# Designing a minibinder for a helical surface of HscB

The binder covers a mostly helical surface of a gammaproteobacterial homolog of the co-chaperone HscB. Leucine, methionine and phenylalanine side chains form a nonpolar patch there, bordered by charged residues and a loop.

Target sequence: MNHFELFGLTPRFELDASALAETYRLLQAKFHPDRFAAAPQGERLVAVSRAAQINEAYAILKAPVRRAEYLLSLNGHDLRGETRTLQDRAFLMQQMEWREQLDEVRTASDVDAAIDALRREIKDEHQQQMQHVQSQLDQQSWELAADTVRKLKFIEKMLEEIERLEDSLLEL

Starting binder, 68 residues: SASRSAFRSFGSSSAAADAFFAAILAAIDSDDDDDDDDDEEEVRRLRRPFSPDNEEWFRDLYDLFIPR

Computed backbone of the complex, before any changes:
């Protein structure tokens, strides 16, 4: 039983986040340890195992990039341990330009404005790549979707770098 | 490999940075017979943001393009 089936869903990228969260709440209530407090130890251990399974599935399905990666794995394109590499020069150059802009933020005349502008630009590209992965998964273009997921994971690392830089500047 | 050795020293030498990005560009353009000045110019642009403070970020980027 895969994570989508555990939540009563068809394996696909699009889902309703509010409906997913409500199903999660209902599943957690159904398998909460308190409901098994008087049950034999074997039944209590099964309930704990099911709760952990539900938590893991929810963590994956609620995060669009993790959901896409999981969907790829169900279709024979497991990115873990994959030796496949990107072939996209434009993506490489874009990351280098963003890195240069991020490094220059500290010397900008208005640091907050520079951070906000860079974050906006990166989030716009993240959104475009999310639209690409949605279309690619819908069309079952698994290799293209795998490339897009790998780009998205790296873009998310850059967004984390921006958050860490912003946090470090606010510690003054 | 030689590329990973250059990677460890890229923050201290422009030649090491050049070798690092030359390896990435070669991996992208594996069937390109034209190894001219365009590749050298791209390597020079790529090395400008190199510093020891962002070595992990460059390692993660390298791993997207170069098989482990």
């Amino acid at each position: 039983m895969n994570h989508f089936e555990l939540f009563g869903l068809t394996p696909r990228f699009e889902l309703d986040a509010s409906a997913l969260a409500e199903t999660y709440r209902l599943l957690q209530a159904k398998f909460h340890p308190d409901r098994f407090a008087a049950a034999p130890q074997g039944e209590r251990l099964v309930a704990v195992s099911r709760a952990a399974q539900i938590n893991e599935a929810y963590a994956i399905l609620k995060a669009p990039v993790r959901r896409a990666e999981y969907l790829l794995s169900l279709n024979g394109h497991d990115l873990r341990g994959e030796t496949r590499t990107l072939q996209d020069r434009a993506f490489l150059m874009q990351q280098m330009e963003w890195r240069e802009q991020l490094d220059e933020v500290r010397t900008a005349s208005d640091v907050d404005a520079a951070i906000d502008a860079l974050r906006r630009e990166i989030k716009d590209e993240h959104q475009q790549q999310m639209q690409h992965v949605q279309s690619q998964l819908d069309q079952q273009s698994w290799e293209l979707a795998a490339d897009t997921v790998r780009k998205l994971k790296f873009i998310e690392k850059m967004l984390e770098e921006i958050e860490r830089l912003e946090d470090s500047l606010l510690e003054l | 490999s030689a590329s990973r050795s250059a990677f460890r020293s890229f923050g201290s030498s422009s030649a090491a940075a050049d070798a690092f990005f030359a390896a990435i560009l070669a991996a992208i353009d594996s069937d390109d017979d034209d190894d001219d000045d365009d590749d050298e110019e791209e390597v020079r642009r790529l090395r400008r943001p190199f510093s020891p403070d962002n070595e992990e970020w460059f390692r993660d980027l390298y791993d997207l393009f170069i098989p482990r």

All structures and binding outcomes here are computed predictions, with no experiment behind them. Mutations are always in the binder, and each variant is built on and compared with the running best, initially the starting design.

## The nonpolar patch and its borders

Claim: Glu42 to Arg with Phe65 to Ile makes a better binder. Agree or disagree? Glu42 forms a salt bridge with target Arg89, and Phe65 rests against target Leu86 and Leu92.

Result: Disagree; predicted binding is worse, and the binder cannot be placed reliably. Arginine may repel target Arg89, and isoleucine may cover the leucines less fully than a ring.

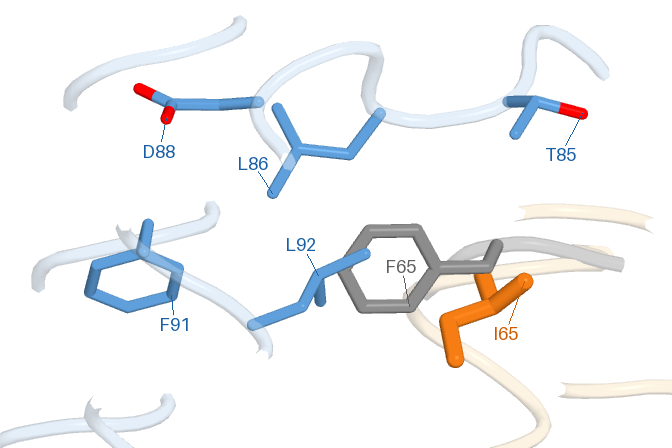
Phe65 to Ile near target Leu86, Phe91 and Leu92, with the old side chain gray, the new one orange and target residues blue. Dashes in these pictures mark polar contacts in a single prediction; some don't hold up in repeat predictions, and the text doesn't count them.

Are Leu25 to Glu, Asp60 to Asn and Leu61 to Ile together a gain, a loss or a wash? Leu25 grazes target Arg89 and Leu92, while Asp60 touches target Phe154 and pairs with Lys157. Leu61 sits among target Leu92, Gln95, Met96 and Phe154.

Result: A predicted loss, with no dependable bound structure. Removing a salt bridge or reshaping a central leucine could each contribute.

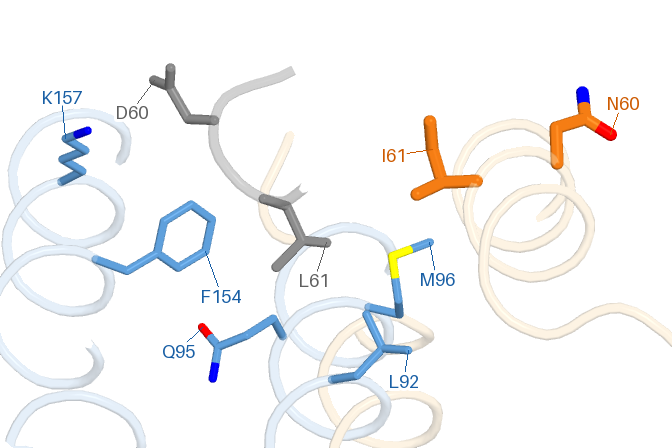
Leu61 to Ile and Asp60 to Asn, overlaid on the earlier complex, near target Leu92, Phe154 and Lys157.

Would I regret ordering Pro49 to Trp, Asp60 to Trp and Leu61 to Tyr? Pro49 meets target Met96, Arg99 and Glu100, Asp60 pairs with target Lys157, and Leu61 occupies the nonpolar patch.

Result: Probably; modelled binding gets worse. The binder's position is uncertain, perhaps because these large rings crowd the interface.

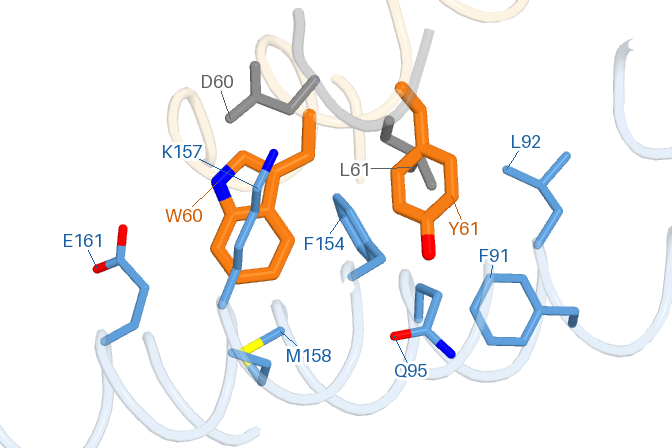
Leu61 to Tyr and Asp60 to Trp, overlaid on the earlier complex, near target Leu92, Phe154 and Lys157.

Does Phe65 to Ala improve binding, or is it a liability? The phenylalanine covers target Leu86 and Leu92.

Result: It is a predicted liability, and no convincing complex emerges. This lone mutation shows that the ring matters, probably because a methyl group cannot cover those leucines.

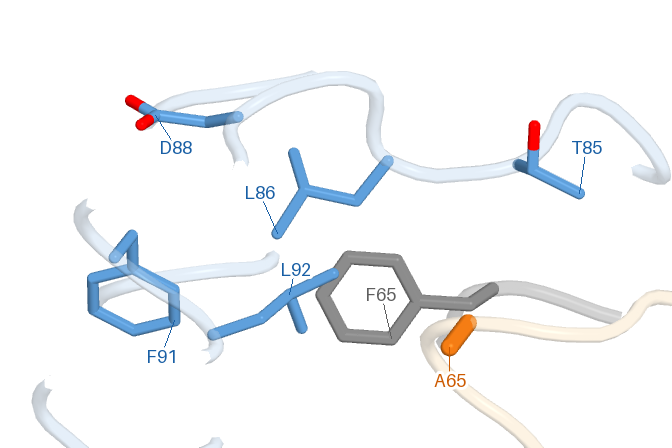
Phe65 to Ala beside target Leu86, Phe91 and Leu92.

What is the call on Ile24 to Trp, Glu42 to Thr and Trp57 to His: keep, cut or indifferent? Ile24 touches target Leu92, and Glu42 pairs with target Arg89. Trp57 spans target Gln95, Met96, Arg99, Phe154 and Met158.

Result: Cut; computed binding worsens and the placement is unreliable. Histidine may leave much of tryptophan's footprint uncovered, though the other mutations could share the blame.

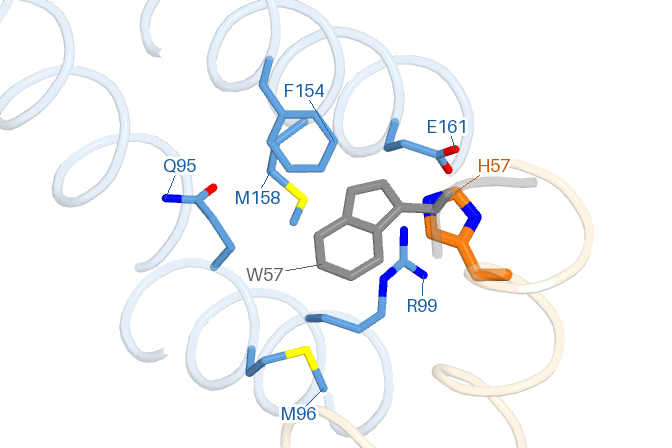
Trp57 to His, overlaid on the earlier complex, near target Met96, Arg99 and Phe154.

Which label fits Ile28 to Val with Leu61 to Phe: beneficial, detrimental or neutral? Ile28 lies against target Gln87 and Arg89, and Leu61 against target Leu92, Gln95, Met96 and Phe154.

Result: Detrimental in the prediction, with no trustworthy contacts to inspect. Both replacements are nonpolar, suggesting a problem of shape.

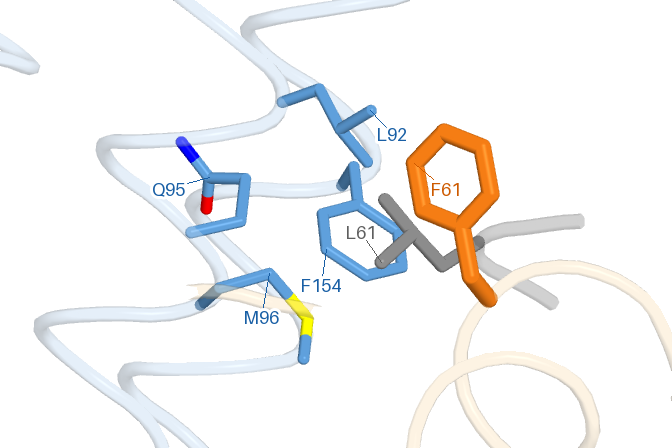
Leu61 to Phe, overlaid on the earlier complex, near target Leu92, Met96 and Phe154.

Claim: Leu46 to Phe, Asp60 to Glu and Leu61 to Lys together beat the running best. Agree or disagree? Leu46 contacts target Leu92, Met93 and Met96, while Asp60 pairs with target Lys157 and Leu61 sits in the patch.

Result: Disagree; the variant is predicted to bind worse and finds no clear position. Burying lysine's charge in the patch is a likely cost.

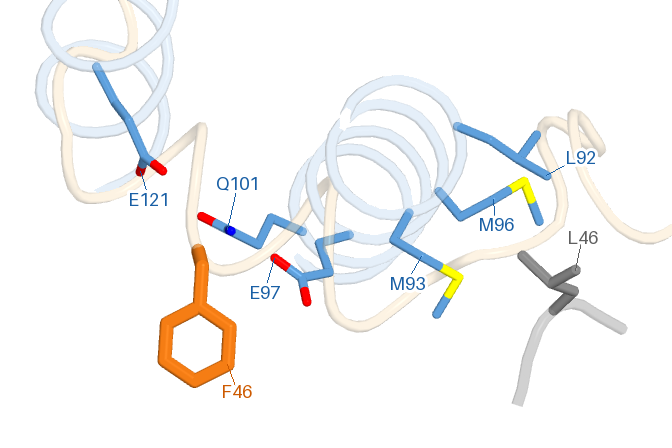
Leu46 to Phe, overlaid on the earlier complex, near target Leu92, Met93 and Met96.

A quick check on Asp39 to Glu, Leu46 to His and Leu61 to Ile: gain, loss or wash? Asp39 only brushes target Arg89, whereas both leucines reach target Leu92 and Met96.

Result: A computed loss, leaving the bound arrangement unresolved. Polar histidine and isoleucine, which branches near the backbone, may fit the patch less well than leucine.

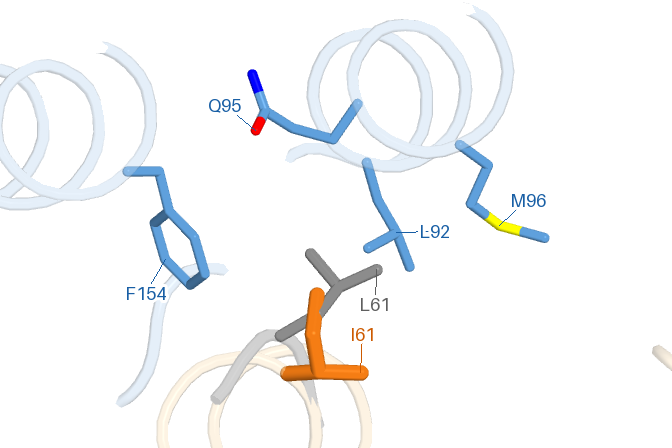
Leu61 to Ile beside target Leu92, Gln95, Met96 and Phe154.

## Along the target's loop

Would I regret ordering Leu64 to Phe, Phe65 to Trp and Pro67 to Ala? Leu64 touches target Leu86 and Phe154, and its backbone hydrogen bonds to target Leu86 and Arg150. Phe65 covers target Leu86 and Leu92, and Pro67 meets target Thr85.

Result: Probably; expected binding is worse, with no reliable placement. Larger neighboring rings might hold the backbone away from the target's loop.

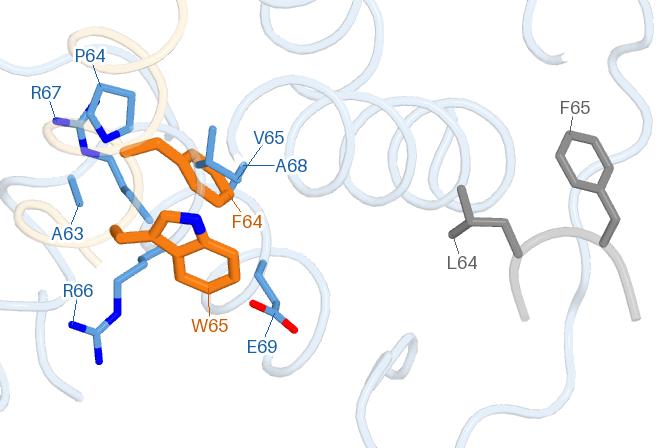
Leu64 to Phe and Phe65 to Trp, overlaid on the earlier complex, with target Ala63 through Glu69 drawn.

Does Ala27 to Gln improve binding, or is it a liability? The alanine just reaches target Gln87.

Result: It improves predicted binding and becomes the running best. Gln27 grazes target Thr85 and Gln87, and binder Asn54 gains a hydrogen bond to target Arg99. A longer polar side chain may suit this edge, but such light contacts do not clearly explain the gain.

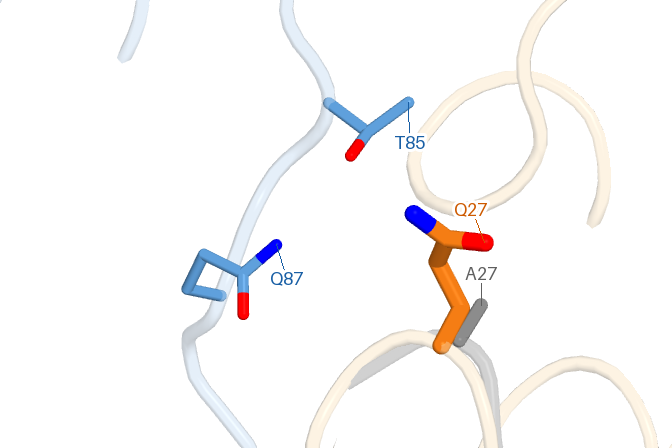
Ala27 to Gln beside target Thr85 and Gln87.

## The target's methionines and the adjoining loop

Keep, cut or indifferent: Glu42 to Tyr with Pro49 to Leu? Glu42 pairs with target Arg89, and Pro49 lies against target Met96, Arg99 and Glu100.

Result: Keep; modelled binding improves, and both mutations carry forward. Tyr42 gives up the salt bridge to cover target Met93 and Met96, while Leu49 meets target Arg99 and Glu100. Binder Arg45 replaces Arg48 as the partner of target Glu100, and binder Phe21 and Leu46 lose contact with target Met96 and Met93, respectively. The ring's nonpolar contact may outweigh these losses, but neither mutation is tested alone.

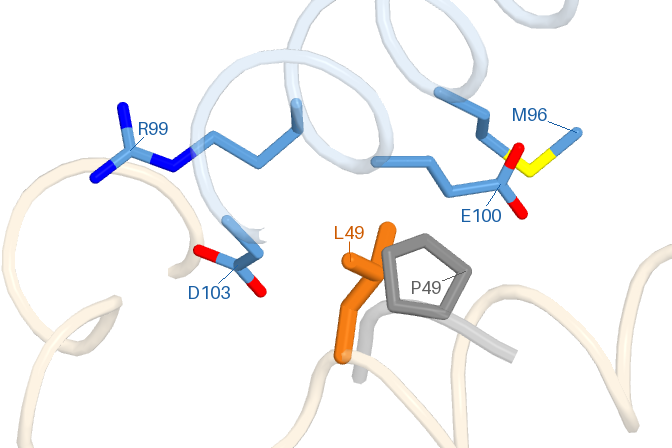
Pro49 to Leu beside target Met96, Arg99 and Glu100.

Are Ile28 to Val, Asp38 to Glu and Phe65 to Tyr together beneficial, detrimental or neutral? Ile28 contacts target Arg89, which Asp38 only skims, and Phe65 covers target Leu86 and Leu92.

Result: Beneficial in the prediction, so all three join the running best. Val28 reaches target Gln87, Arg89 and Leu92, while Glu38 stays peripheral. Tyr65 retains the leucine contacts, adds target Gln87, and hydrogen bonds to the backbone of target Asp88 and Leu92; its own backbone bonds to target Thr85. The new hydroxyl plausibly anchors the ring, though its contribution is not isolated.

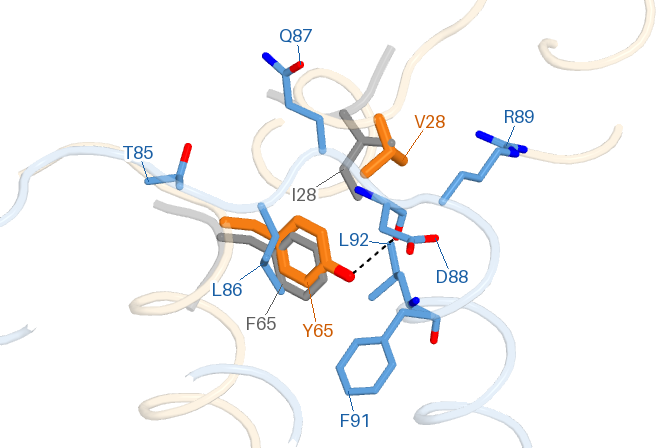
Phe65 to Tyr and Ile28 to Val near target Leu86, Asp88, Arg89 and Leu92.

Claim: Asp29 to Ser, Tyr42 to Leu and Ile66 to Val together beat the running best. Agree or disagree? Asp29 has no lasting target contact, Tyr42 now touches target Arg89, Met93 and Met96, and Ile66 brushes target Thr85.

Result: Agree; it is predicted to bind better and becomes the running best. Leu42 settles against target Leu92, Met93 and Met96. Ser29 and Val66 skim target Arg89 and Thr85, respectively, and binder Pro67 loosens from that threonine. Leucine may fit the patch more closely, although the other mutations could contribute.

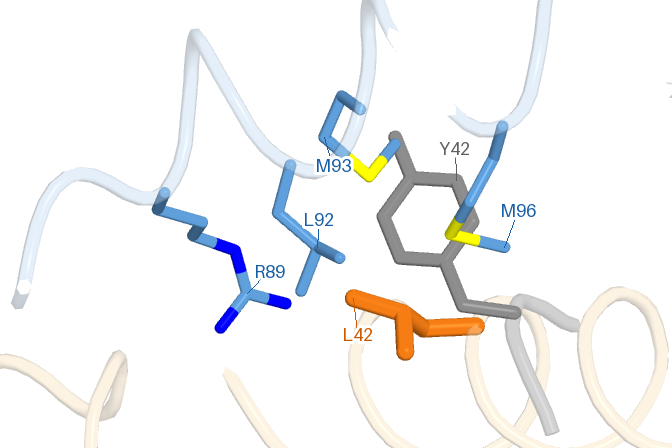
Tyr42 to Leu beside target Leu92, Met93 and Met96.

Is Leu42 to Tyr with Leu61 to Phe a gain, a loss or a wash? Leu42 covers target Leu92, Met93 and Met96, while Leu61 now contacts target Leu92 and Phe154.

Result: A large predicted loss. Tyr42 keeps only the methionines, and Phe61 touches target Leu92, Gln95, Met96 and Phe154. The binder shifts, gaining contact with target Asp103 and Met158, but its Val28 leaves target Arg89 and its Arg45 and Leu49 leave target Met96. Since an earlier running best carries Tyr42, suspicion falls more on Phe61, whose bulk may push the binder out of place.

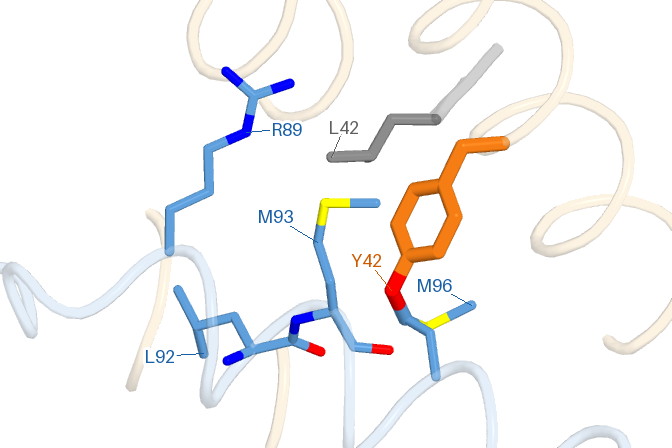
Leu42 to Tyr beside target Leu92, Met93 and Met96.

Would I regret ordering Ile24 to Val, Leu42 to Ile and Arg68 to Asn? Ile24 touches target Leu92, Leu42 covers target Leu92, Met93 and Met96, and Arg68 has no consistent partner.

Result: Not really; predicted binding is about unchanged, and the running best stays. Val24 keeps target Leu92, Ile42 holds only the methionines, and Asn68 remains free. Binder Glu38 pairs with target Arg89 and touches Met93, and binder Leu64 reaches target Phe91, possibly compensating.

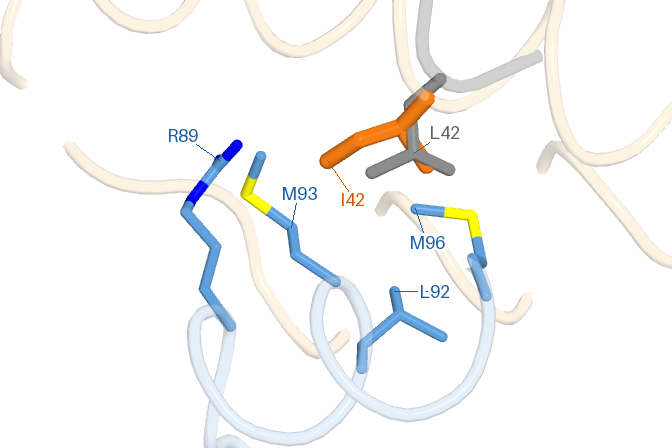
Leu42 to Ile beside target Leu92, Met93 and Met96.

## The charged rim and its neighbors

Do Gln27 to Arg, Asn54 to Asp and Pro67 to Tyr improve binding, or are they a liability? Gln27 skims target Thr85 through Gln87, Asn54 hydrogen bonds to target Arg99 and Asp103, and Pro67 grazes target Thr83 and Thr85.

Result: They are a predicted liability. Arg27 hydrogen bonds to target Thr85, which Tyr67 brushes. Asp54 forms a salt bridge with target Arg99 but lies near acidic target Asp103 and Glu161, while binder Arg68 approaches target Arg150. Repulsion between like charges may outweigh the new bonds, and binder Trp57 also loses target Met96.

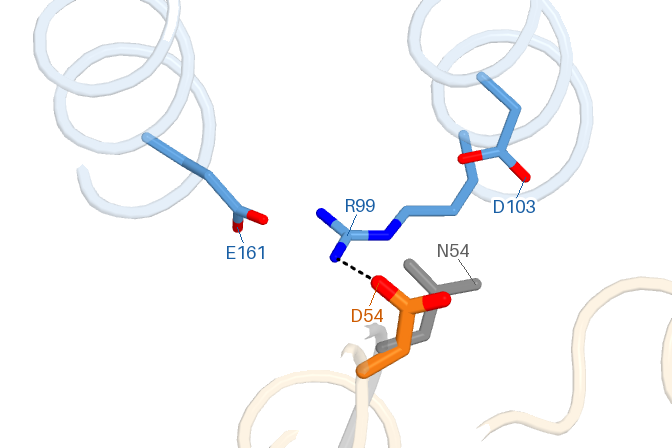
Asn54 to Asp beside target Arg99, Asp103 and Glu161.

What is the call on Asp53 to Glu: keep, cut or indifferent? This binder loop residue makes only glancing contact with target Arg99.

Result: Indifferent; computed binding is flat, and the mutation is not retained. Glu53 is just as loosely engaged, so its extra length apparently adds little.

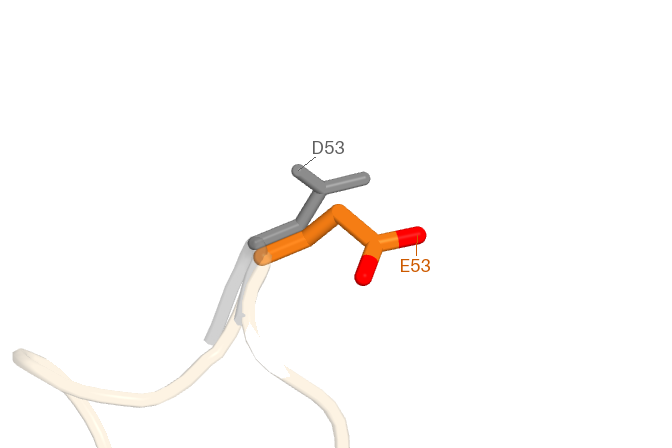
Asp53 to Glu, with no target residue near enough to draw.

Which label fits Leu46 to Phe with Asp53 to Glu: beneficial, detrimental or neutral? Leu46 now rests on target Met96, and Asp53 skims target Arg99.

Result: Neutral in the prediction, so the running best stands. Phe46 reaches target Leu92 and Met96, Glu53 remains marginal, and binder Glu38 pairs with target Arg89. Binder Leu42 loses target Leu92, suggesting that the ring mostly takes over a neighbor's contact.

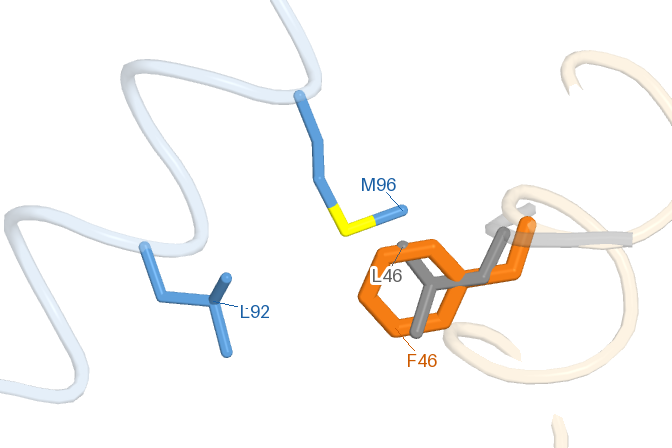
Leu46 to Phe beside target Leu92 and Met96.

## The whole interface

The overall best design is predicted to bind far better than the start. It carries Gln27, Val28, Ser29, Glu38, Leu42, Leu49, Tyr65 and Val66.

Final sequence: SASRSAFRSFGSSSAAADAFFAAILAQVSSDDDDDDDEDEELVRRLRRLFSPDNEEWFRDLYDLYVPR

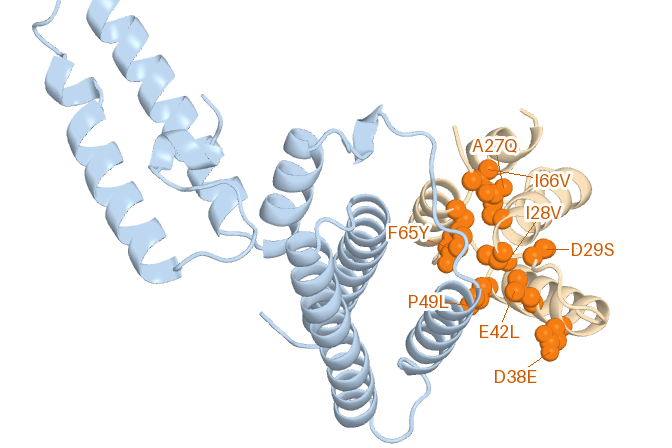
The final complex, with the target pale blue, the binder pale orange and side chains that differ from the start as orange spheres.

The predictions favor close nonpolar coverage of target Leu92, Met93, Met96 and Phe154, supplied by binder Ile24, Val28, Trp57 and leucines 42, 46, 49, 61 and 64. At the target's loop, they favor an aromatic ring at binder position 65, with tyrosine adding hydrogen bonds, next to the backbone pairing of binder Leu64 with target Leu86.

Around this core, the favored design matches polar partners. Binder Asp39 pairs with target Arg89, binder Arg45 with target Glu97 and Glu100, and binder Asp60 with target Lys157. The binder's neutral Asn54 bonds to both target Arg99 and Asp103.

Binder positions 24, 42 and 46 tolerate some nonpolar substitutions. The predictions disfavor shrinking binder position 65 to alanine. They also argue against an acid at 54, histidine at 57 and replacing Leu61 with Ile, Phe, Tyr or Lys, although those mutations appear only alongside others.